User: How does this starting nanobody sit on its target, cytidylate kinase from candidate division WS6 bacterium 34_10?
Target: MERKERDSSKGYLFVVGGPGGSGCSVISRMLAKRFNLRLIYAGKLFRDAVRKRGYEDFEDFYTSSNKESLLDLDREVDRRLIQESNGQDLLFDSKAFAGIAHIKDIPCTVRIWLTASLNVRALRHLGKQEVEGKGFFERFRMYMRERKNLKKRWKLDKERYFKLYGVDYTKPELYNDIVIDSSNMNEEETFNLILKKLENGQYLKK
Starting nanobody: DVQLQASGGGSVQAGGSLRLSCVASQNILSFVHMGWYRQVPGSQRERVALITAVQGFYAGSVEGRFTISRDNAKNSIYLQMNNLKPEDSAVYYCRAYGSRSYWGQGTQVTVSS

Folding the sequences together gives this model.
């Protein structure tokens, strides 16, 4: 065995991650509902920790603090997730936890990485309602801004976790059992493919 | 094809020390991580240590007693094992994480009480 197996008395621990706009939130909710898992969003833990420190949001914290404070925040959220991983029937929606689990040898039922092309991620992240009623040129400008923001955020995320642990997110297959590019699939198609891979890989053995 | 050669095993009394070595056939900087695993007959391999570009990580049962390190000039990683206990007796394997996972041949460690 190349990794530690999860204690069967604790039920499942699913990990879902990917760069922003990859559909992780939707897929996480669908999987958590299908398998009756308690869904923990690492992003929410992060935002709550930022607000607890007196900052309005992540951007306020990021522009107003130093890099060491940001790493301390990352460490706090990571410790919380590690502690939660001992619980019953869980799904973690987290960009980082697959790498943390690899580094700390934390057993998971399955680790799933979702990705899509930057263009697709930008369209999904921008949302249909935000662009409703706007002209073509304005929609294009909003899209290009979103594309630039997602690229920048992903670069920062990769750099932070490399600095903390030496985790290389350019190679998600190193840390994940299932890696899916959803660029040409909607959420239902992506979900159904995940279910097929879960059964074929026998990750849900009783 | 990457080859990993583990060595340095042997017999030692409880409380003693051993240092394992793993020499790679190529530049170890090309690997994302490297590590040490151990296996007792009839059991699955378990990880005892991992080294990344920035630090080492350890299983709880060996933390404080074992130290993983690397020497890039010699394309080697090491496991310094101090205060050895009978339950540390196992075959020890090194592993490299790159485009594929690579395993070395084992080296036996036997700790007598």
């Amino acid at each position: 065995m190349e990794r530690k197996e999860r204690d069967s008395s604790k039920g499942y621990l699913f990990v879902v991650g990917g760069p922003g706009g990859s559909g992780c939130s939707v897929i996480s909710r669908m999987l958590a509902k299908r398998f009756n898992l308690r869904l923990i969003y690492a992003g929410k833990l992060f935002r709550d920790a930022v607000r607890k420190r007196g900052y309005e949001d992540f951007e306020d914290f990021y522009t107003s603090s130093n890099k060491e404070s940001l790493l301390d925040l990352d460490r706090e959220v990571d410790r919380r997730l590690i502690q939660e991983s001992n619980g019953q029937d869980l799904l973690f929606d987290s960009k980082a936890f697959a790498g943390i689990a690899h580094i700390k040898d934390i057993p998971c039922t399955v680790r799933i990485w979702l990705t899509a092309s930057l263009n697709v991620r930008a369209l999904r992240h921008l949302g249909k309602q935000e662009v409703e009623g706007k002209g073509f040129f304005e929609r294009f400008r909003m899209y290009m801004r979103e594309r630039k923001n997602l690229k920048k955020r992903w670069k920062l995320d990769k750099e932070r976790y490399f600095k903390l642990y030496g985790v290389d997110y350019t190679k998600p297959e190193l840390y994940n059992d299932i890696v899916i590019d959803s660029s040409n699939m909607n959420e239902e198609e992506t979900f159904n493919l995940i279910l097929k891979k879960l059964e074929n890989g026998q990750y849900l053995k009783k | 094809d990457v080859q990993l050669q583990a060595s340095g095993g042997g017999s030692v009394q409880a409380g003693g020390s051993l240092r394992l070595s793993c020499v790679a056939s190529q530049n170890i900087l090309s690997f994302v991580h490297m590590g040490w695993y151990r296996q007792v007959p009839g059991s699955q391999r378990e990880r005892v240590a991992l080294i990344t570009a920035v630090q080492g990580f350890y299983a709880g049962s060996v933390e404080g007693r074992f130290t993983i390190s690397r020497d890039n000039a010699k394309n080697s990683i090491y496991l310094q094992m101090n205060n050895l206990k009978p339950e540390d007796s196992a075959v020890y394997y090194c592993r490299a994480y790159g485009s594929r996972s690579y395993w070395g041949q084992g080296t036996q460690v036997t700790v007598s009480s």

Reply: Every structure and outcome here is computed, and no affinity is measured. Numbering is sequential along each chain, not by an antibody scheme.

The binder's CDR2 lies along target Phe162 to Gly166, with Leu50 and Phe57 against target Ile103. In CDR1, Val32 meets target Lys171 and Leu174, and His33 hydrogen-bonds to target Tyr175. In CDR3, Arg95 forms a salt bridge with target Glu2, and Tyr97 rests on target His102 and Leu174. Framework Arg47 hydrogen-bonds to the backbone of target His102 and Ile103.

User: What happens to binding if we go with V54G?

Reply: Predicted binding gets weaker. Binder Val54 rests against target Tyr165 and Gly166, whereas the glycine variant has no reliable placement. Removing the side chain probably costs packing and loosens CDR2. The starting sequence remains the working design.

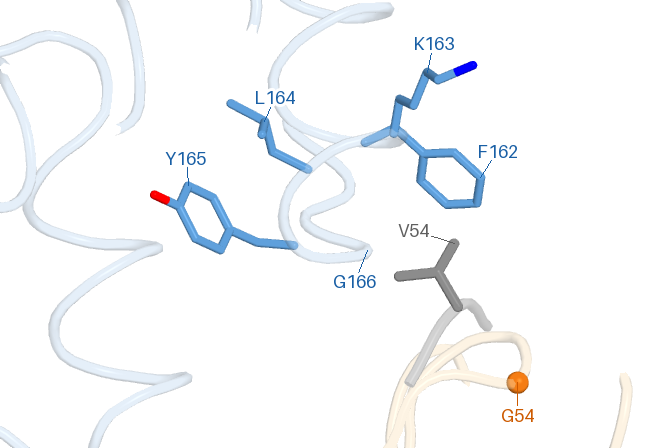
V54G near target Tyr165 and Gly166, with the old side chain gray, the new one orange and target residues blue. Each close-up shows one of several predicted models, with close polar atoms joined by dashes; the text follows the consensus of the predictions, so the two can differ.

User: Could V32T with S99T give the binder a tighter hold?

Reply: Yes, the predicted hold is tighter, and this becomes the working design. Binder Thr32 keeps valine's contact with target Leu174 and trades Lys171 for Asp168; its hydroxyl may suit those charged neighbours. Binder His33 switches its hydrogen bond from target Tyr175 to His102. Position 99, in CDR3, makes no lasting contact either way, but this variant cannot separate the two mutations.

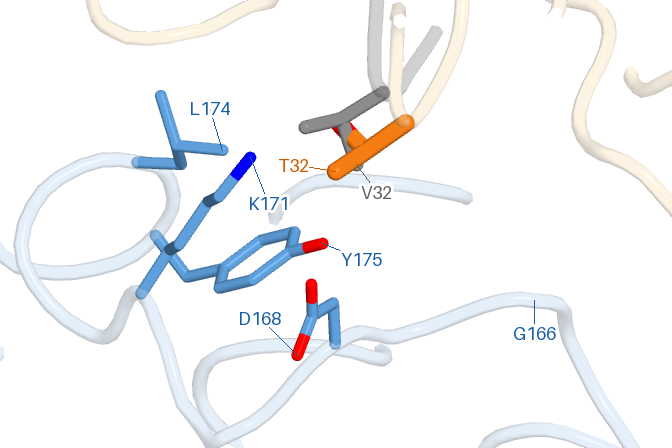
V32T among target Asp168, Lys171 and Leu174.

User: Should I expect L29S to leave binding intact, or change it?

Reply: Expect it to stay about intact. Neither leucine nor serine at this CDR1 position consistently reaches the target. Some contacts elsewhere drop out, including binder Tyr97 with target Leu174, at no evident cost. The working design keeps Leu29.

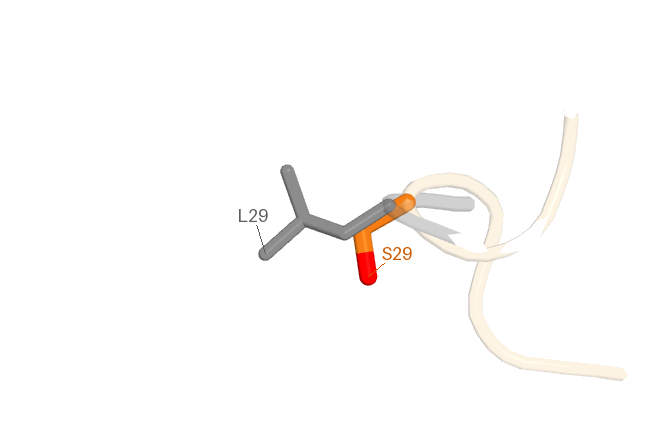
L29S, with no target residue close enough to draw.

User: Tell me whether T32R with L50Q leaves binding better or worse than in the working design.

Reply: Far worse, by prediction, so both are dropped. Binder Thr32 touches target Asp168 and Leu174, and Leu50 touches target Ile103; the variant finds no dependable fit. Arginine may be too long, or glutamine too polar beside isoleucine, and either could be responsible.

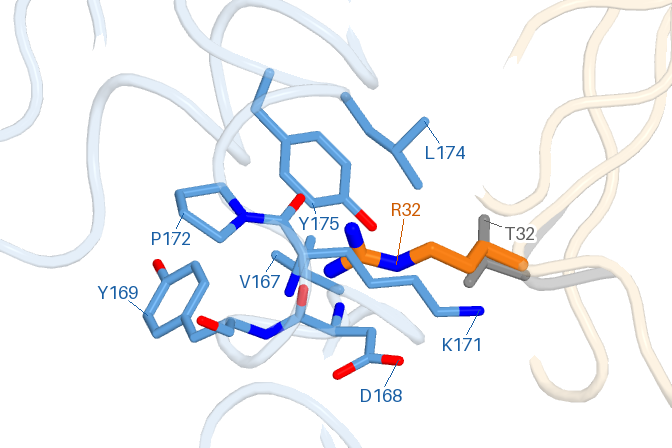
T32R laid onto the earlier pose, near target Asp168, Lys171 and Leu174.

User: What does S101T do to binding?

Reply: Predicted binding improves, and the mutation joins the working design. Neither serine nor threonine at this CDR3 position holds a target contact, so the contacts don't explain the gain. Threonine's branched side chain might steady the loop.

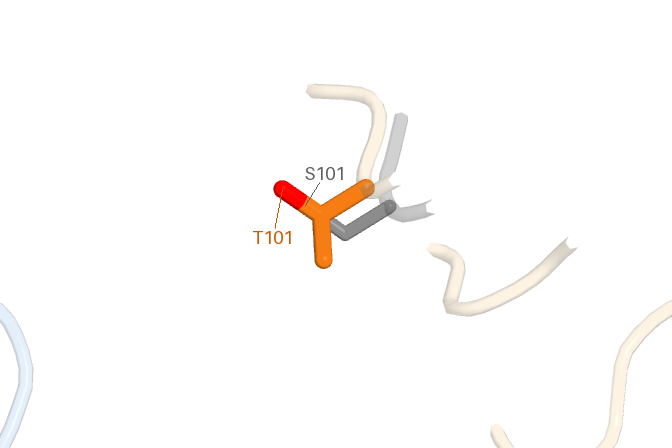
S101T, with no target residue near enough to show.

User: Could V54P tighten the hold?

Reply: No, the modelled hold is much looser, so Val54 stays. Proline still touches target Tyr165 and Gly166, so the contacts alone don't account for this. Its ring restricts the backbone and removes an amide hydrogen, which may strain CDR2.

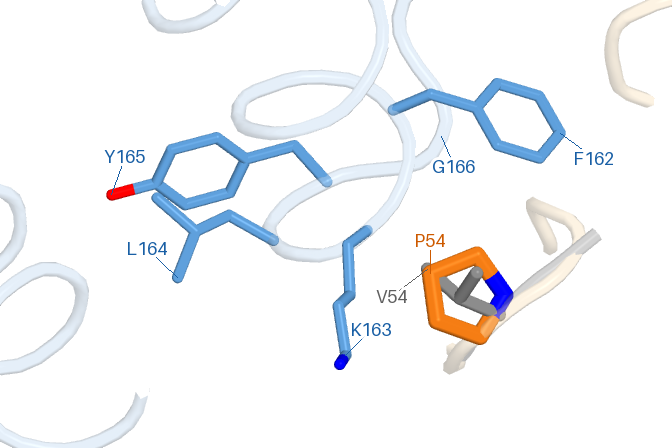
V54P beside target Tyr165 and Gly166.

User: Would S30H with F57L leave binding intact, or change it?

Reply: Change it, much for the worse in the prediction, and neither is kept. Binder Ser30, in CDR1, only grazes target Lys171, while Phe57 lies against target Ile103 and Tyr165. The variant cannot be placed with confidence. Losing the aromatic ring is a plausible cause, but the bulkier histidine could contribute.

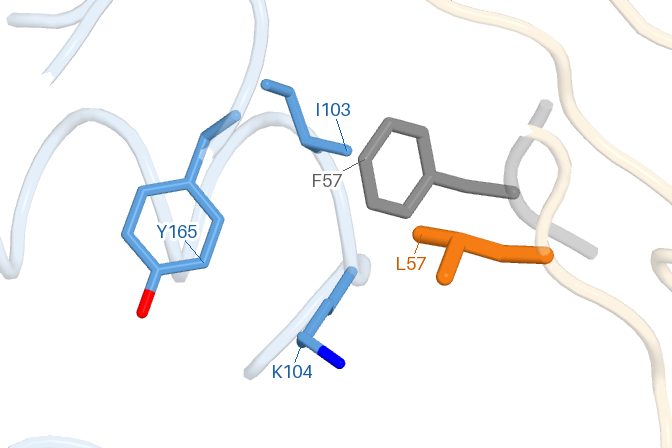
F57L near target Ile103, Lys104 and Tyr165.

User: Is F57K alone better or worse than the working design?

Reply: Predicted binding is far worse. The binder's ring against target Ile103 and Tyr165 gives way to a flexible, charged chain, and no convincing complex emerges. Lysine probably covers that hydrophobic patch poorly, and target Lys104 nearby may repel it. Phe57 stays.

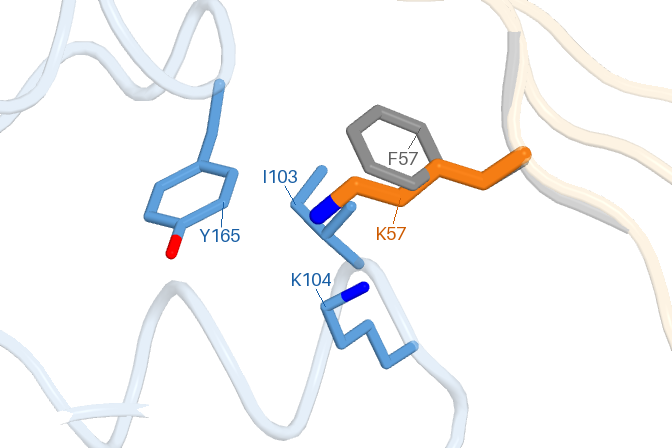
F57K laid onto the earlier pose, by target Ile103, Lys104 and Tyr165.

User: What happens if we go with R95F?

Reply: Computed binding gets much weaker, so Arg95 stays. In the working design it only brushes target Glu2, yet phenylalanine leaves the binder's position uncertain. So light a contact hardly explains the loss; the positive charge may still matter, or arginine may support CDR3.

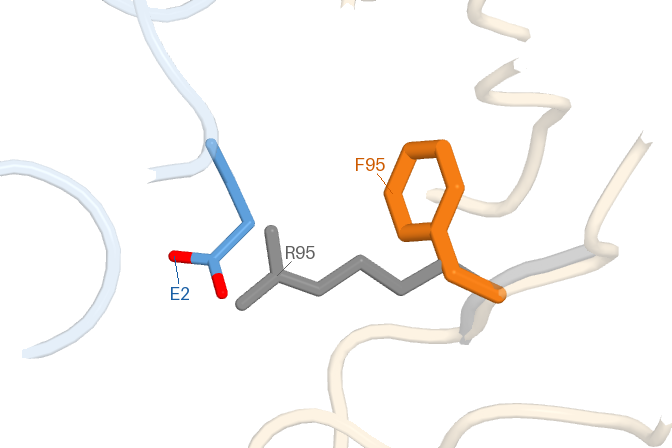
R95F laid onto the earlier pose, near target Glu2.

User: Could H33T give a tighter hold?

Reply: No, a far looser one is predicted. Binder His33 hydrogen-bonds to target His102 and nestles against it and Tyr175. With threonine there is no trustworthy fit, probably because a short side chain cannot span those rings. His33 is retained.

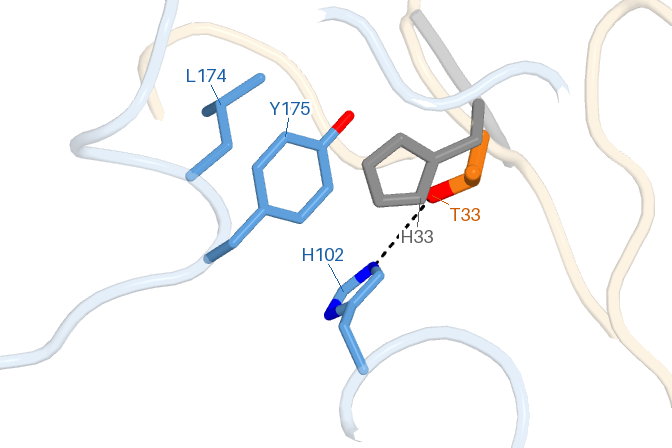
H33T near target His102, Leu174 and Tyr175.

User: Should I expect G98L to change binding?

Reply: Yes, expect a large change for the worse. Binder Gly98, in CDR3, just skims target Leu174, and the leucine variant has no settled placement. The loop may need glycine's backbone freedom, or lack room for a side chain. Gly98 stays.

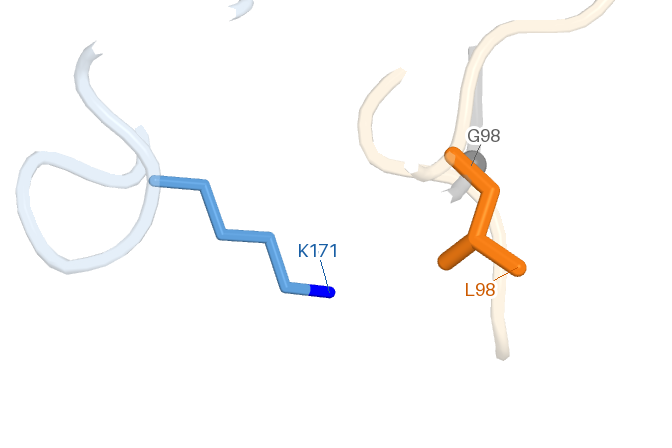
G98L laid onto the earlier pose, near target Lys171.

User: Tell me how V54L with G98M compares with the working design.

Reply: It is predicted to bind far worse, and both are discarded. Binder Val54's packing with target Tyr165 and Gly166 and Gly98's faint touch on Leu174 give way to an uncertain arrangement. Methionine may repeat the trouble with bulk at 98, so leucine at 54 cannot be judged separately.

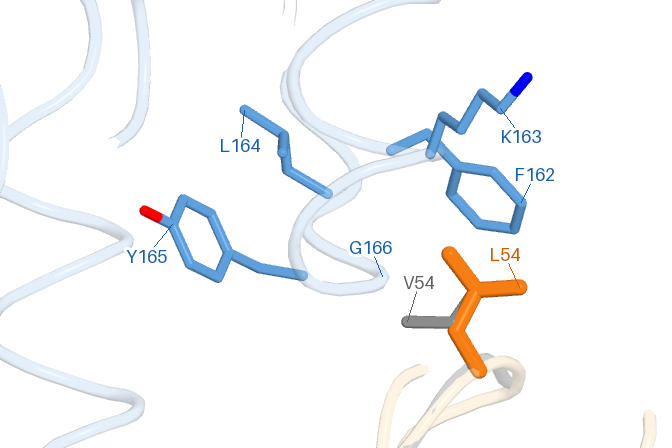
V54L laid onto the earlier pose, beside target Tyr165 and Gly166.

User: What happens to binding with T32G?

Reply: It weakens sharply in the prediction. Binder Thr32 leans on target Leu174, and with glycine no clear binding arrangement appears. Glycine offers no side chain to pack there and may make CDR1 too flexible. Thr32 remains.

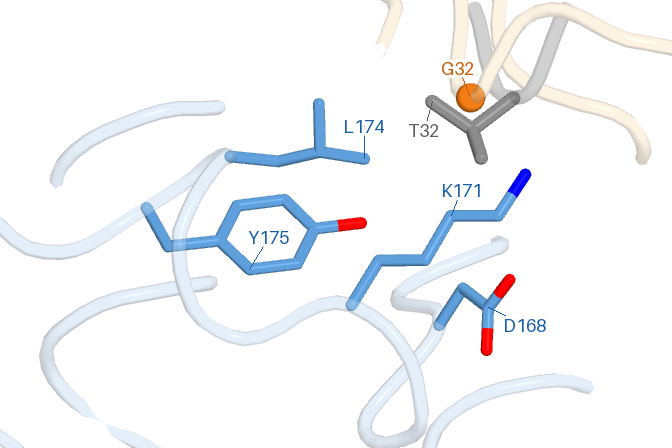
T32G near target Asp168, Lys171 and Leu174.

User: Could T32V, restoring the starting residue, strengthen the hold?

Reply: No, the computed hold is much looser, so Thr32 stays. Valine keeps target Leu174 and also touches Asp168 and Lys171, while binder His33 loses its packing with target His102 and gains a hydrogen bond to Tyr175. Valine and threonine are similar in shape, so the hydroxyl probably matters beside those charges. Touching more residues need not help.

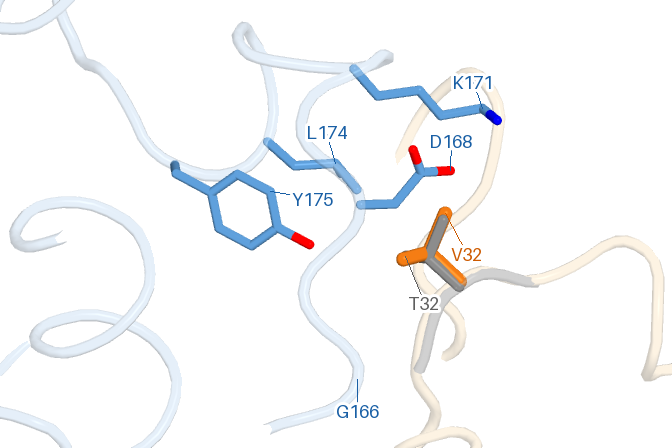
T32V among target Asp168, Lys171 and Leu174.

User: Would L50Y leave binding intact?

Reply: No, predicted binding changes greatly for the worse. Binder Leu50 sits against target Ile103, and the tyrosine variant lacks a credible fit. Together with the earlier glutamine variant, this suggests a space suited to a medium-sized nonpolar side chain. Leu50 is kept.

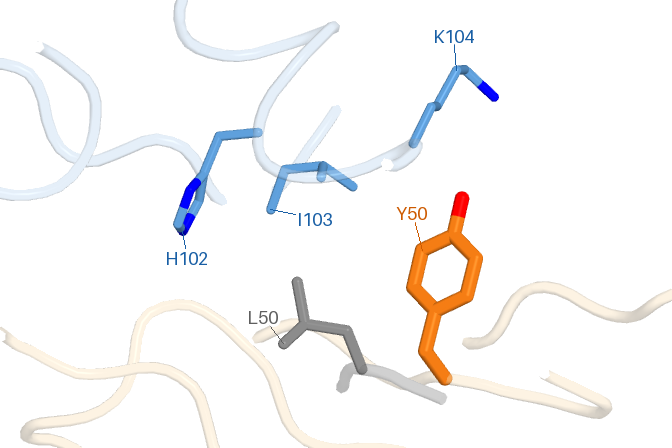
L50Y near target His102, Ile103 and Lys104.

User: Does Y97E leave the binder better or worse off?

Reply: Better, by prediction, and it enters the working design. Binder Tyr97 rests on target His102, whereas glutamate hydrogen-bonds to it and touches Leu174. Binder His33 leaves His102 to hydrogen-bond with target Tyr175, and Thr32 gains a hydrogen bond to target Lys171. The carboxylate seems a good partner for histidine, and the rearrangement may contribute too.

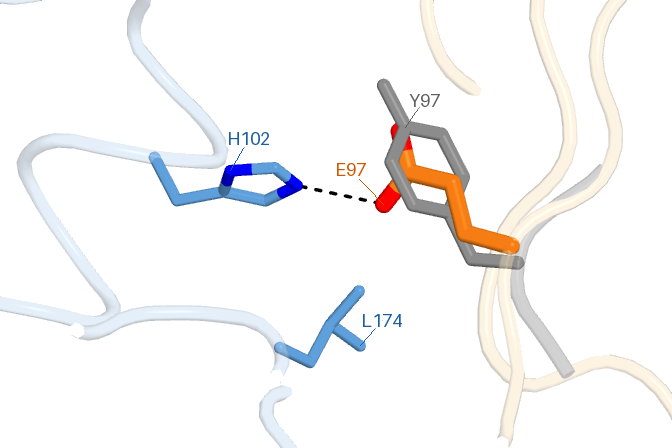
Y97E beside target His102 and Leu174.

User: What happens if we go with T52P?

Reply: Predicted binding gets far weaker, so Thr52 stays. It hydrogen-bonds to the backbone of target Tyr165 and lies against Gly166, while the proline variant cannot be reliably positioned. Proline cannot donate a hydrogen bond and may distort CDR2.

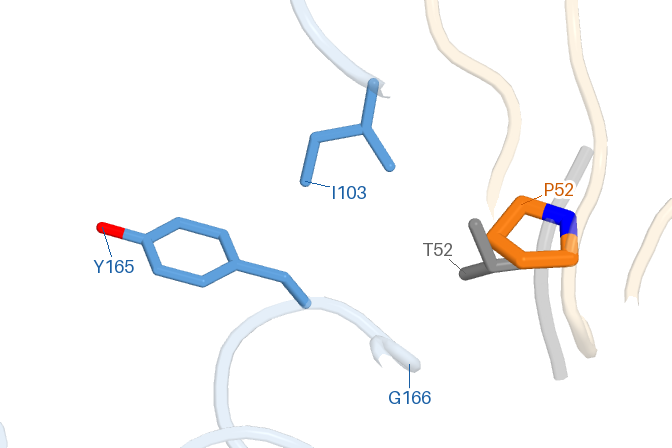
T52P laid onto the earlier pose, near target Ile103, Tyr165 and Gly166.

User: Which design comes out best overall?

Reply: The one carrying V32T, Y97E, S99T and S101T. It is predicted to bind far better than the start, with a confidently modelled interface.
Final nanobody: DVQLQASGGGSVQAGGSLRLSCVASQNILSFTHMGWYRQVPGSQRERVALITAVQGFYAGSVEGRFTISRDNAKNSIYLQMNNLKPEDSAVYYCRAEGTRTYWGQGTQVTVSS

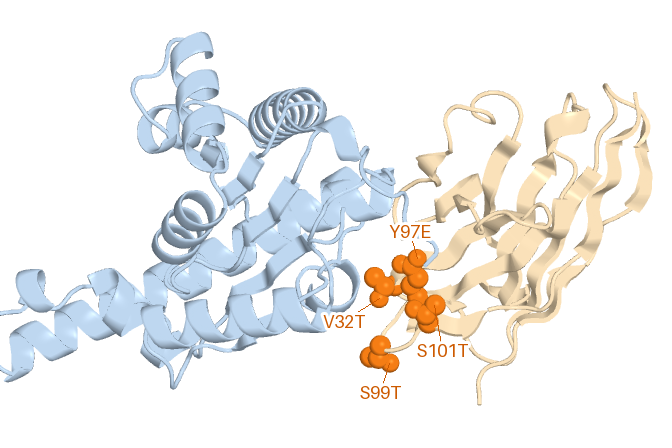
The whole final complex, target pale blue and binder pale orange, with side chains that differ from the start as orange spheres.

User: So what does this target want from a binder?

Reply: The predictions favor hydrophobic cover for target Ile103, Tyr165 and Gly166, supplied by medium-sized Leu50, aromatic Phe57 and compact Val54. Binder Thr52, Gln55 and Arg47 hydrogen-bond to the target's backbone, though only Thr52 is probed by a mutation.

Alongside these, they favor polar partners: small, hydroxyl-bearing Thr32 for target Lys171, the His33 ring for target Tyr175, and acidic Glu97 for target His102. In CDR3 they also favor Arg95, Gly98 and Thr101, for reasons the contacts leave unclear; Thr99 is never tested alone.

On the binder, they argue against proline at 52 or 54, glycine at 32 or 54, valine at 32, threonine at 33, lysine at 57, phenylalanine at 95, and added bulk at 50 or 98.